The target is holo-[acyl-carrier-protein] synthase from the Terrabacteria group.

Target sequence: MITGIGVDIVDLARFDRAITRTPKLVPRLFAESERDLPLHSLAARFAAKEAVIKALGRADVVRAIDIEVVSDEHGNPSLHLHGAVAELAAQRGIRHWHLTMTHDAGVACAFVVAETEDAR

Starting nanobody, numbered sequentially rather than by an antibody scheme: QLQLVESGGGLVQAGGSLRLSCTASGFSVRMGWFRQGPGKEREFVASIGMISGDTYYADSVKGRFTISRDNAKNTLYLQMNSLKSEDTAVYYCAARDEIPLNLVERVDYWGKGTRVTVSS

Co-folded model of the target and the binder:
Amino acid sequence: MITGIGVDIVDLARFDRAITRTPKLVPRLFAESERDLPLHSLAARFAAKEAVIKALGRADVVRAIDIEVVSDEHGNPSLHLHGAVAELAAQRGIRHWHLTMTHDAGVACAFVVAETEDAR
Amino acid sequence: QLQLVESGGGLVQAGGSLRLSCTASGFSVRMGWFRQGPGKEREFVASIGMISGDTYYADSVKGRFTISRDNAKNTLYLQMNSLKSEDTAVYYCAARDEIPLNLVERVDYWGKGTRVTVSS
């Protein structure tokens, strides 16, 4: 059962200016596995983190660094949640996260679905 | 350390308007406004994502207040229209290097505050 949906769009030029002017934002917001990616990939992951927060609806304990996007050997992204956000998701019975990301026309976009499952 | 300086507070009659400004000494992920009325706890008013551009408003101010930013000036604005006596408060500029910004205990940087008094 779908319990949450989130989408976010990030302007690439604005994102570029933000991390160029304030390089400390990258290690503050992104997991180590994410940090060396090209601009459009970082922007998409920022959109993914925002989308997860929207899908949770109430996100007062969430840190962006704890919402990690991990790519498999074929480049397929998945969400790995850590810390307080992982605990919140477990508390709500969320078993599956679905993520897709894209970039075009000067923006990056991420779309996220949270699902519960009745199985134990 | 990020410095936040508010201005634009003052005395205004009910139904009137004011525009608050906050100048930041640097960049942050999300900026916003909180307020503290007489005998009340500090509460969220509005926020804007400095990268995503997403805005959020407390229910009590929706439709009357508008948050905006001028990136060139590192300045955050709160346009307050149709002011009510219940809007009387000290208004604080707030910033956070995380997503989200809606709780007092999650704010990383505070301004000194600017007083708004709405007379009936």

Every structure here is a computed model of binder and target, and every binding outcome is a prediction rather than a measurement.

The first mutant makes three edits to the binder: phenylalanine 27 to tyrosine, serine 52 to asparagine and aspartate 54 to phenylalanine. It is predicted to bind more weakly than the starting design, which remains the parent, the best design so far and the base for the next edit. In the parent, Phe27 rests against the target's Ala18 and Leu25, Ser52 hydrogen-bonds to target Glu50, and Asp54 forms a salt bridge with target Lys54. The mutant cannot be placed reliably on the target, and no single edit can be blamed.

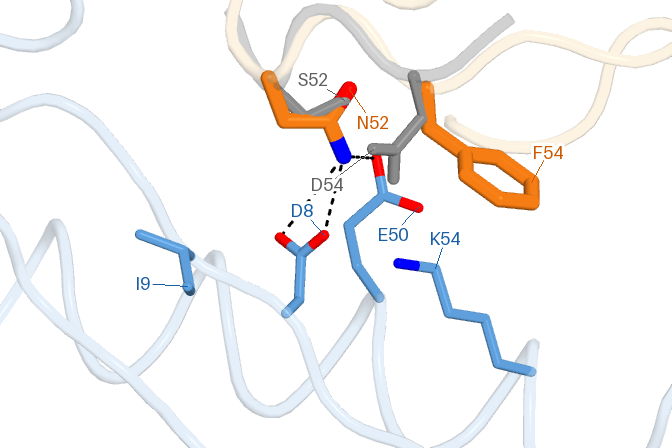
Serine 52 to asparagine and aspartate 54 to phenylalanine, with old side chains in gray, new ones in orange, and target Asp8, Ile9, Glu50 and Lys54 in blue. These views use one predicted model apiece and draw its polar contacts as dashes; a bond that most other predictions lack is treated as absent in the text.

Changing the binder's arginine 96 to tyrosine also weakens predicted binding. Arg96 only grazes the target's Val62, and the tyrosine version has no dependable modeled position. So light a contact does not explain the loss.

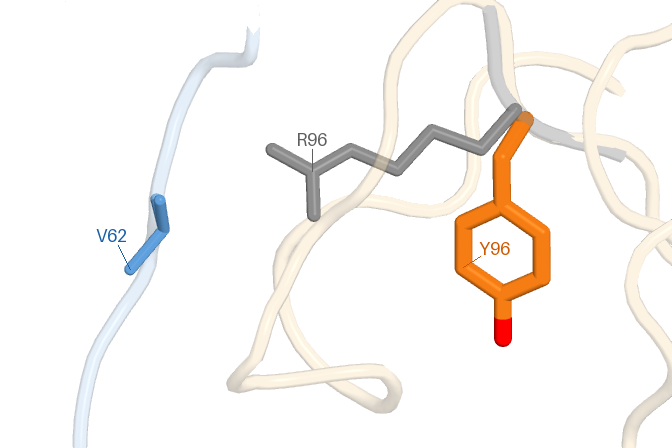
Arginine 96 to tyrosine, beside target Val62.

The next mutant combines arginine 30 to asparagine, serine 52 to threonine and glutamate 98 to leucine, and is predicted to bind more weakly. In the parent, Arg30 and Ser52 both lie by target Glu50, while Glu98 leans on target Arg63 and hydrogen-bonds to the backbone of Ala64. A leucine side chain cannot make that bond, but the mutant's placement is uncertain and any of the edits could be responsible.

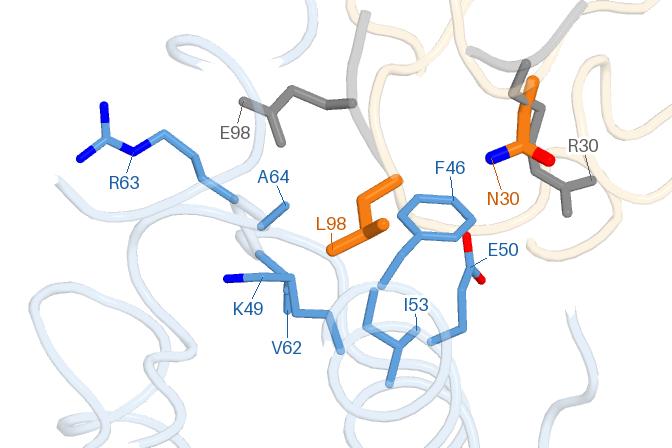
Glutamate 98 to leucine and arginine 30 to asparagine, with target residues including Glu50, Arg63 and Ala64.

With aspartate 54 to asparagine alone, the binder is predicted to bind far more tightly. Asp54 pairs with the target's Lys54, but it also holds a negative charge close to the target's Asp8 and Glu50. Asparagine is nearly the same shape, carries no charge, and can both donate and accept hydrogen bonds. In the model it bonds to Asp8, Glu50 and Lys54 alike. Relieving the repulsion and adding these bonds apparently outweighs losing the salt bridge. This mutant becomes the parent.

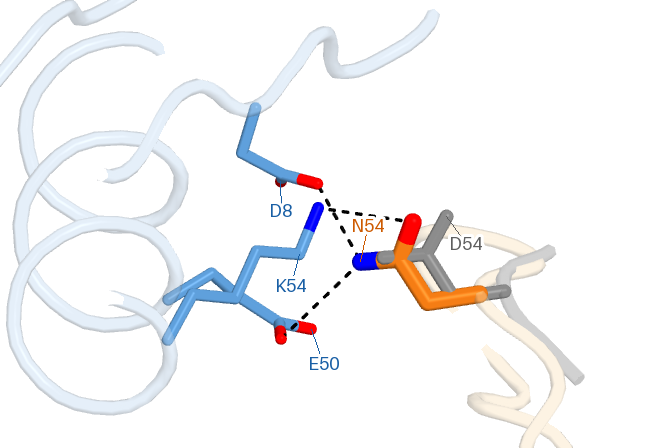
Aspartate 54 to asparagine, among target Asp8, Glu50 and Lys54.

Another acid-to-amide edit, glutamate 98 to glutamine, gives a mutant predicted to bind far more weakly. Gln98 keeps the contacts with target Arg63 and Ala64 and even adds a hydrogen bond to the backbone of target Arg28, although elsewhere the binder's Arg30 loses a salt bridge to target Glu50. The local contacts look no poorer, so the likelier cost is the loss of a negative charge near the target's arginines.

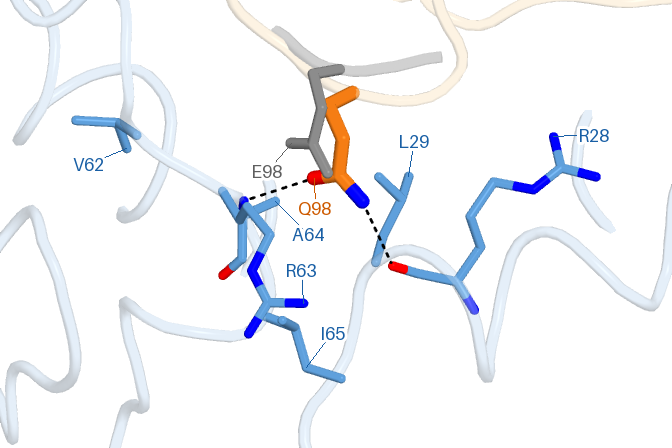
Glutamate 98 to glutamine, with target Arg28, Arg63, Ala64 and their neighbors.

Glutamate 98 to aspartate, isoleucine 99 to leucine and asparagine 102 to leucine come together in a mutant that is predicted to bind more tightly. Asp98 retains the charge and the hydrogen bond to the backbone of target Ala64 on a shorter side chain. Leu99 covers the target's Phe46, Glu50, Ile53 and Ala64 much as isoleucine does, giving up Lys49. Leu102 settles against target Asp60, which asparagine hardly reaches. The gain cannot be assigned to one edit, and all three pass into the new parent.

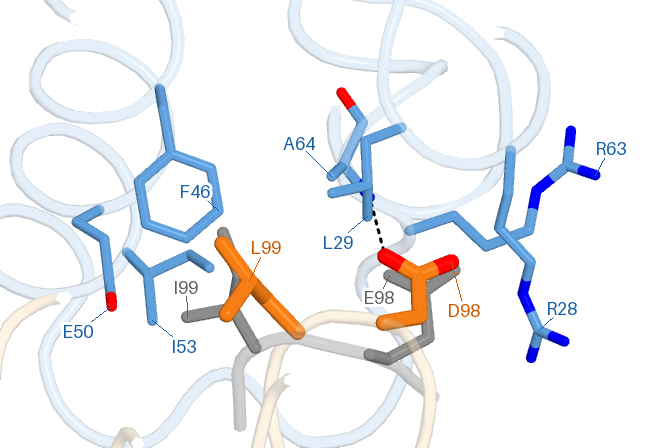
Isoleucine 99 to leucine and glutamate 98 to aspartate, with target residues including Phe46, Ile53, Arg63 and Ala64.

Serine 52 to glycine leaves the binder predicted to bind far more weakly. In this parent the serine hydroxyl hydrogen-bonds to Asp8, on a strand of the target, whereas glycine has no lasting contact. The missing bond is a plausible cause, and glycine may also make the binder's loop more flexible and so costlier to hold in place.

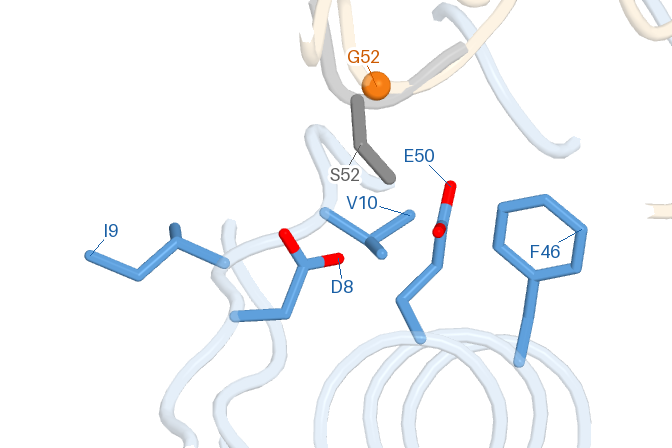
Serine 52 to glycine, near target Asp8, Ile9, Val10, Phe46 and Glu50.

A mutant carrying isoleucine 51 to aspartate, proline 100 to leucine and arginine 106 to phenylalanine is predicted to bind far more weakly, and yields no trustworthy complex. The parent's Ile51 sits in a hydrophobic patch formed by target Phe15, Ala18 and Phe46. Its Pro100 touches target Val62, and its Arg106 skims target Asp60 and Val61. Burying a charge in that patch would be expensive, which makes Asp51 the natural suspect, though it is not tested alone.

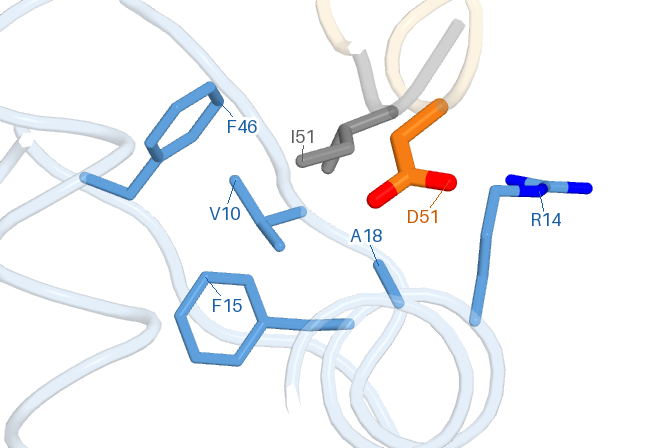
Isoleucine 51 to aspartate, laid onto the parent's pose, with target Val10, Arg14, Phe15, Ala18 and Phe46.

Next come methionine 50 to glutamate, leucine 99 back to isoleucine and arginine 106 to isoleucine. Predicted binding is much weaker. The binder's new Glu50 makes a backbone hydrogen bond with target Arg14, which methionine only brushes. Ile99 regains target Lys49, and Ile106 loses the arginine's faint contacts. Elsewhere, the binder's Ser52 switches from target Asp8 to target Glu50. That switch may matter, but these modest shifts do not clearly account for so large a drop.

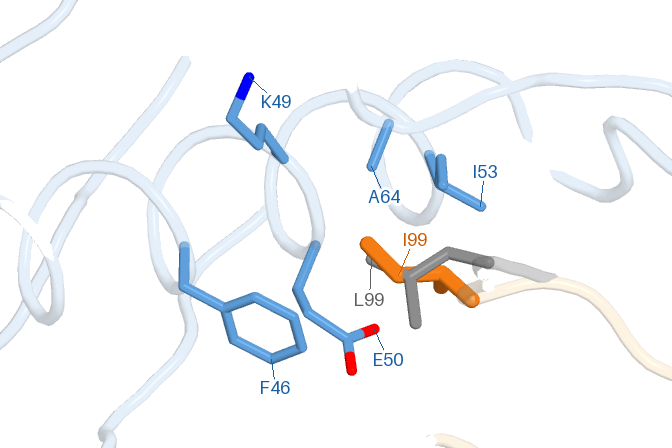
Leucine 99 to isoleucine, against target Phe46, Lys49, Glu50, Ile53 and Ala64.

After phenylalanine 27 to valine, the binder is predicted to bind about as tightly as before. Valine keeps the contact with target Ala18, trades Leu25 for Arg21, and makes a backbone hydrogen bond with Thr22. Other contacts come and go across the interface, and the changes seem to balance. An aromatic ring does not look essential here, but the parent keeps Phe27.

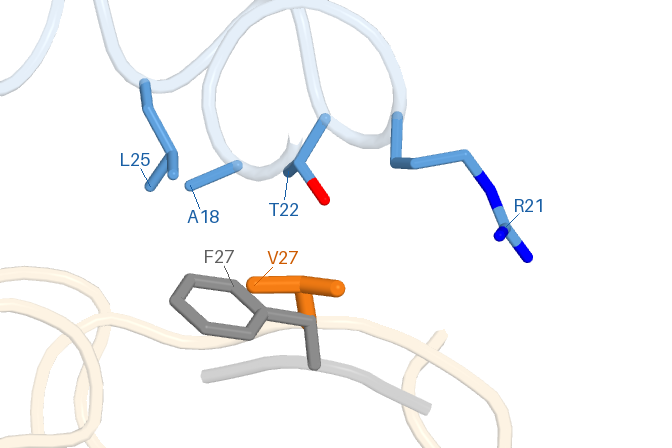
Phenylalanine 27 to valine, beside target Ala18, Arg21, Thr22 and Leu25.

Valine 29 to leucine, aspartate 98 to leucine and leucine 103 to isoleucine together produce a mutant predicted to bind far more weakly. In the parent, Val29 lies against target Leu25 and Phe46, Asp98 bonds to the backbone of target Ala64, and Leu103 meets target Asp60. The mutant has no convincing bound arrangement to compare. Losing the acid at 98 would fit the glutamine result, but the other edits may contribute.

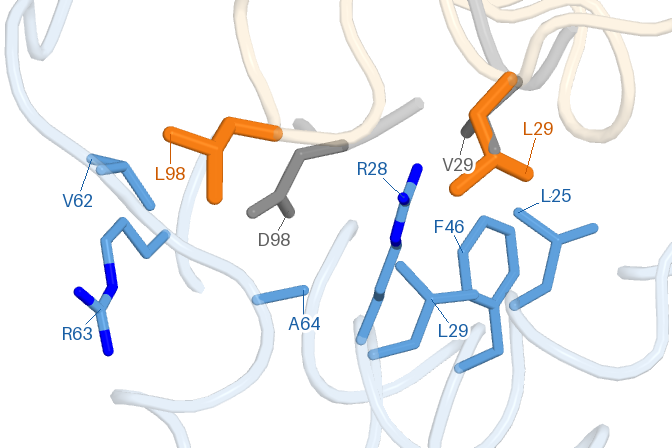
Aspartate 98 to leucine and valine 29 to leucine, with target residues including Leu25, Arg28, Phe46 and Ala64.

The tyrosine 56 to arginine mutant is predicted to bind more weakly. Both side chains make only glancing contact, tyrosine with the target's Ile53, Lys54 and Gly57, and arginine with Gly57 and Arg58. A positive charge may be unwelcome beside Lys54 and Arg58. The nearby hydrogen bonds also shift: binder Ser52 moves from target Asp8 to Glu50, and binder Asn54 lets go of that glutamate.

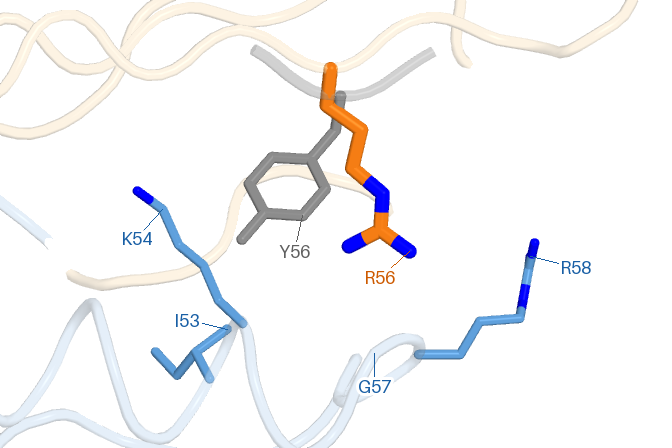
Tyrosine 56 to arginine, near target Ile53, Lys54, Gly57 and Arg58.

When the only edit is aspartate 98 to tyrosine, the binder is predicted to bind far more weakly. A small acid bonded to the backbone of target Ala64 gives way to a large neutral ring, and the modeled complex becomes unreliable. Bulk may play a part, but every mutant without an acid at 98 has fared worse than its parent, which points toward charge.

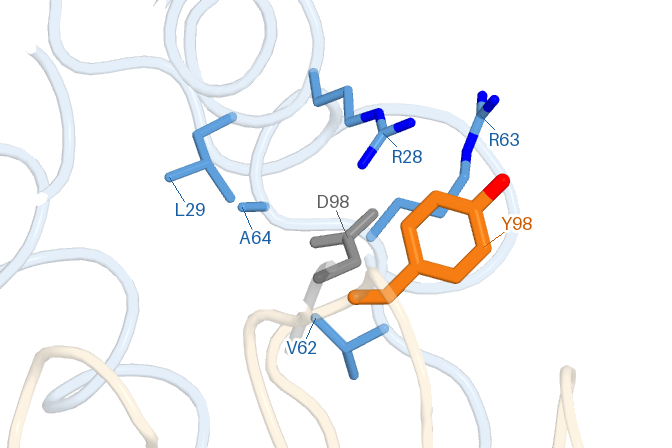
Aspartate 98 to tyrosine, with target Arg28, Leu29, Val62, Arg63 and Ala64.

Changing leucine 103 to serine gives a binder predicted to bind more tightly. Leucine presses a nonpolar side chain against Asp60 in a target loop, while serine offers it a hydrogen bond, probably a better match for an acid. Elsewhere, binder Asp97 gains a salt bridge to target Arg28 in place of a backbone bond, and binder Arg96 no longer sits close to that like charge. The binder's Ser52 also picks up target Glu50, so some of the benefit may be indirect. Ser103 is carried forward in the new parent.

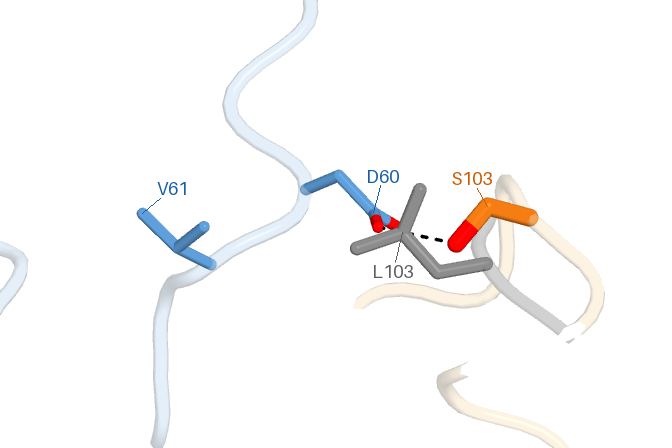
Leucine 103 to serine, beside target Asp60 and Val61.

Arginine 30 to histidine leaves predicted binding essentially unchanged. The parent's Arg30 forms a salt bridge with target Glu50, which histidine scarcely reaches, and the binder's Ser52 and Asn54 lose their hydrogen bonds to the same glutamate. These links to Glu50 seem to add little overall, perhaps because polar groups must give up water to pair with each other. The parent retains Arg30.

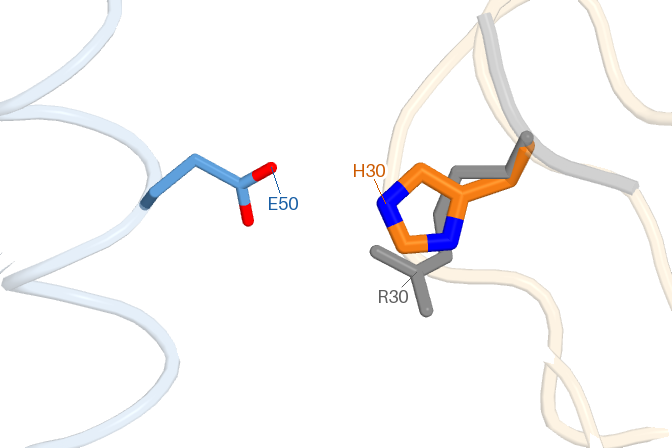
Arginine 30 to histidine, next to target Glu50.

With proline 100 to phenylalanine, the mutant is predicted to bind more weakly. Proline fits against the target's Ile53, Asp60 and Val62. The aromatic ring keeps Ile53 and Asp60, leaves Val62 and extends to Arg58 and Ala59, while binder Arg30 and Ser52 lose their links to target Glu50. Touching more of the target does not help here, possibly because the ring is too bulky to sit comfortably against this loop.

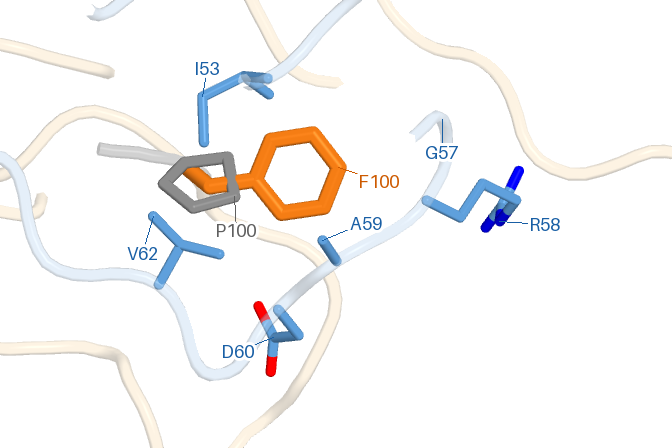
Proline 100 to phenylalanine, with target Ile53, Gly57, Arg58, Ala59, Asp60 and Val62.

At the same position, proline 100 to isoleucine is predicted to bind about as well as the parent, and is not kept. Of proline's partners, isoleucine holds only target Asp60, while binder Val29 and Leu99 gain contacts with target Leu25 and Lys49, respectively. The links from binder Arg30 and Ser52 to target Glu50 vanish here too, as does Asn54's. That suggests phenylalanine's penalty comes from its size or shape more than from those lost bonds.

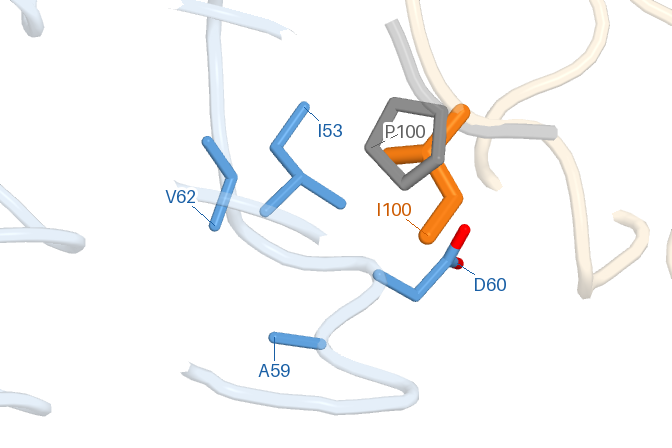
Proline 100 to isoleucine, with target Ile53, Ala59, Asp60 and Val62.

The best design overall is the parent that emerges from the serine 103 mutant, and it is predicted to bind far more tightly than the start, with a confidently modeled interface. It carries aspartate 54 to asparagine, glutamate 98 to aspartate, isoleucine 99 to leucine, asparagine 102 to leucine and leucine 103 to serine.

Final sequence: QLQLVESGGGLVQAGGSLRLSCTASGFSVRMGWFRQGPGKEREFVASIGMISGNTYYADSVKGRFTISRDNAKNTLYLQMNSLKSEDTAVYYCAARDDLPLLSVERVDYWGKGTRVTVSS

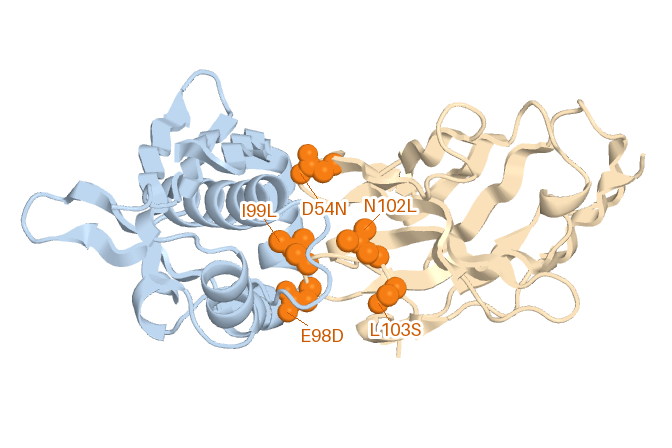
The whole final complex, with the target in pale blue, the binder in pale orange and the side chains that differ from the start as orange spheres.

The predictions favor a binder that matches each polar patch of this target on its own terms. Facing the target's Asp8, Glu50 and Lys54, they favor small, neutral hydrogen-bonding side chains: asparagine at binder position 54 and serine at 52, whose bond to Asp8 is missing in several poorer mutants. Near the target's Arg28 and Arg63, they favor an acid at binder position 98, alongside Asp97. Against target Asp60, serine does better than leucine at binder position 103.

The modeled nonpolar contact centers on the target's Phe46, with binder Ile51 reaching toward target Phe15 and Ala18, binder Leu99 toward target Ile53 and Ala64, and binder Val29 alongside. Aliphatic side chains look suitable at these positions, as does leucine at 102, although none is varied alone. There is more freedom at binder positions 27, 30 and 100, which tolerate valine, histidine and isoleucine, respectively.

In the binder, the predictions argue against an acid at 54, a neutral residue at 98, glycine at 52, arginine at 56, tyrosine at 96, phenylalanine at 100 and, less certainly, a charge at 51. Swapping an acid for its amide greatly strengthens predicted binding at 54 and greatly weakens it at 98, so read the surrounding target charges before treating any edit as conservative.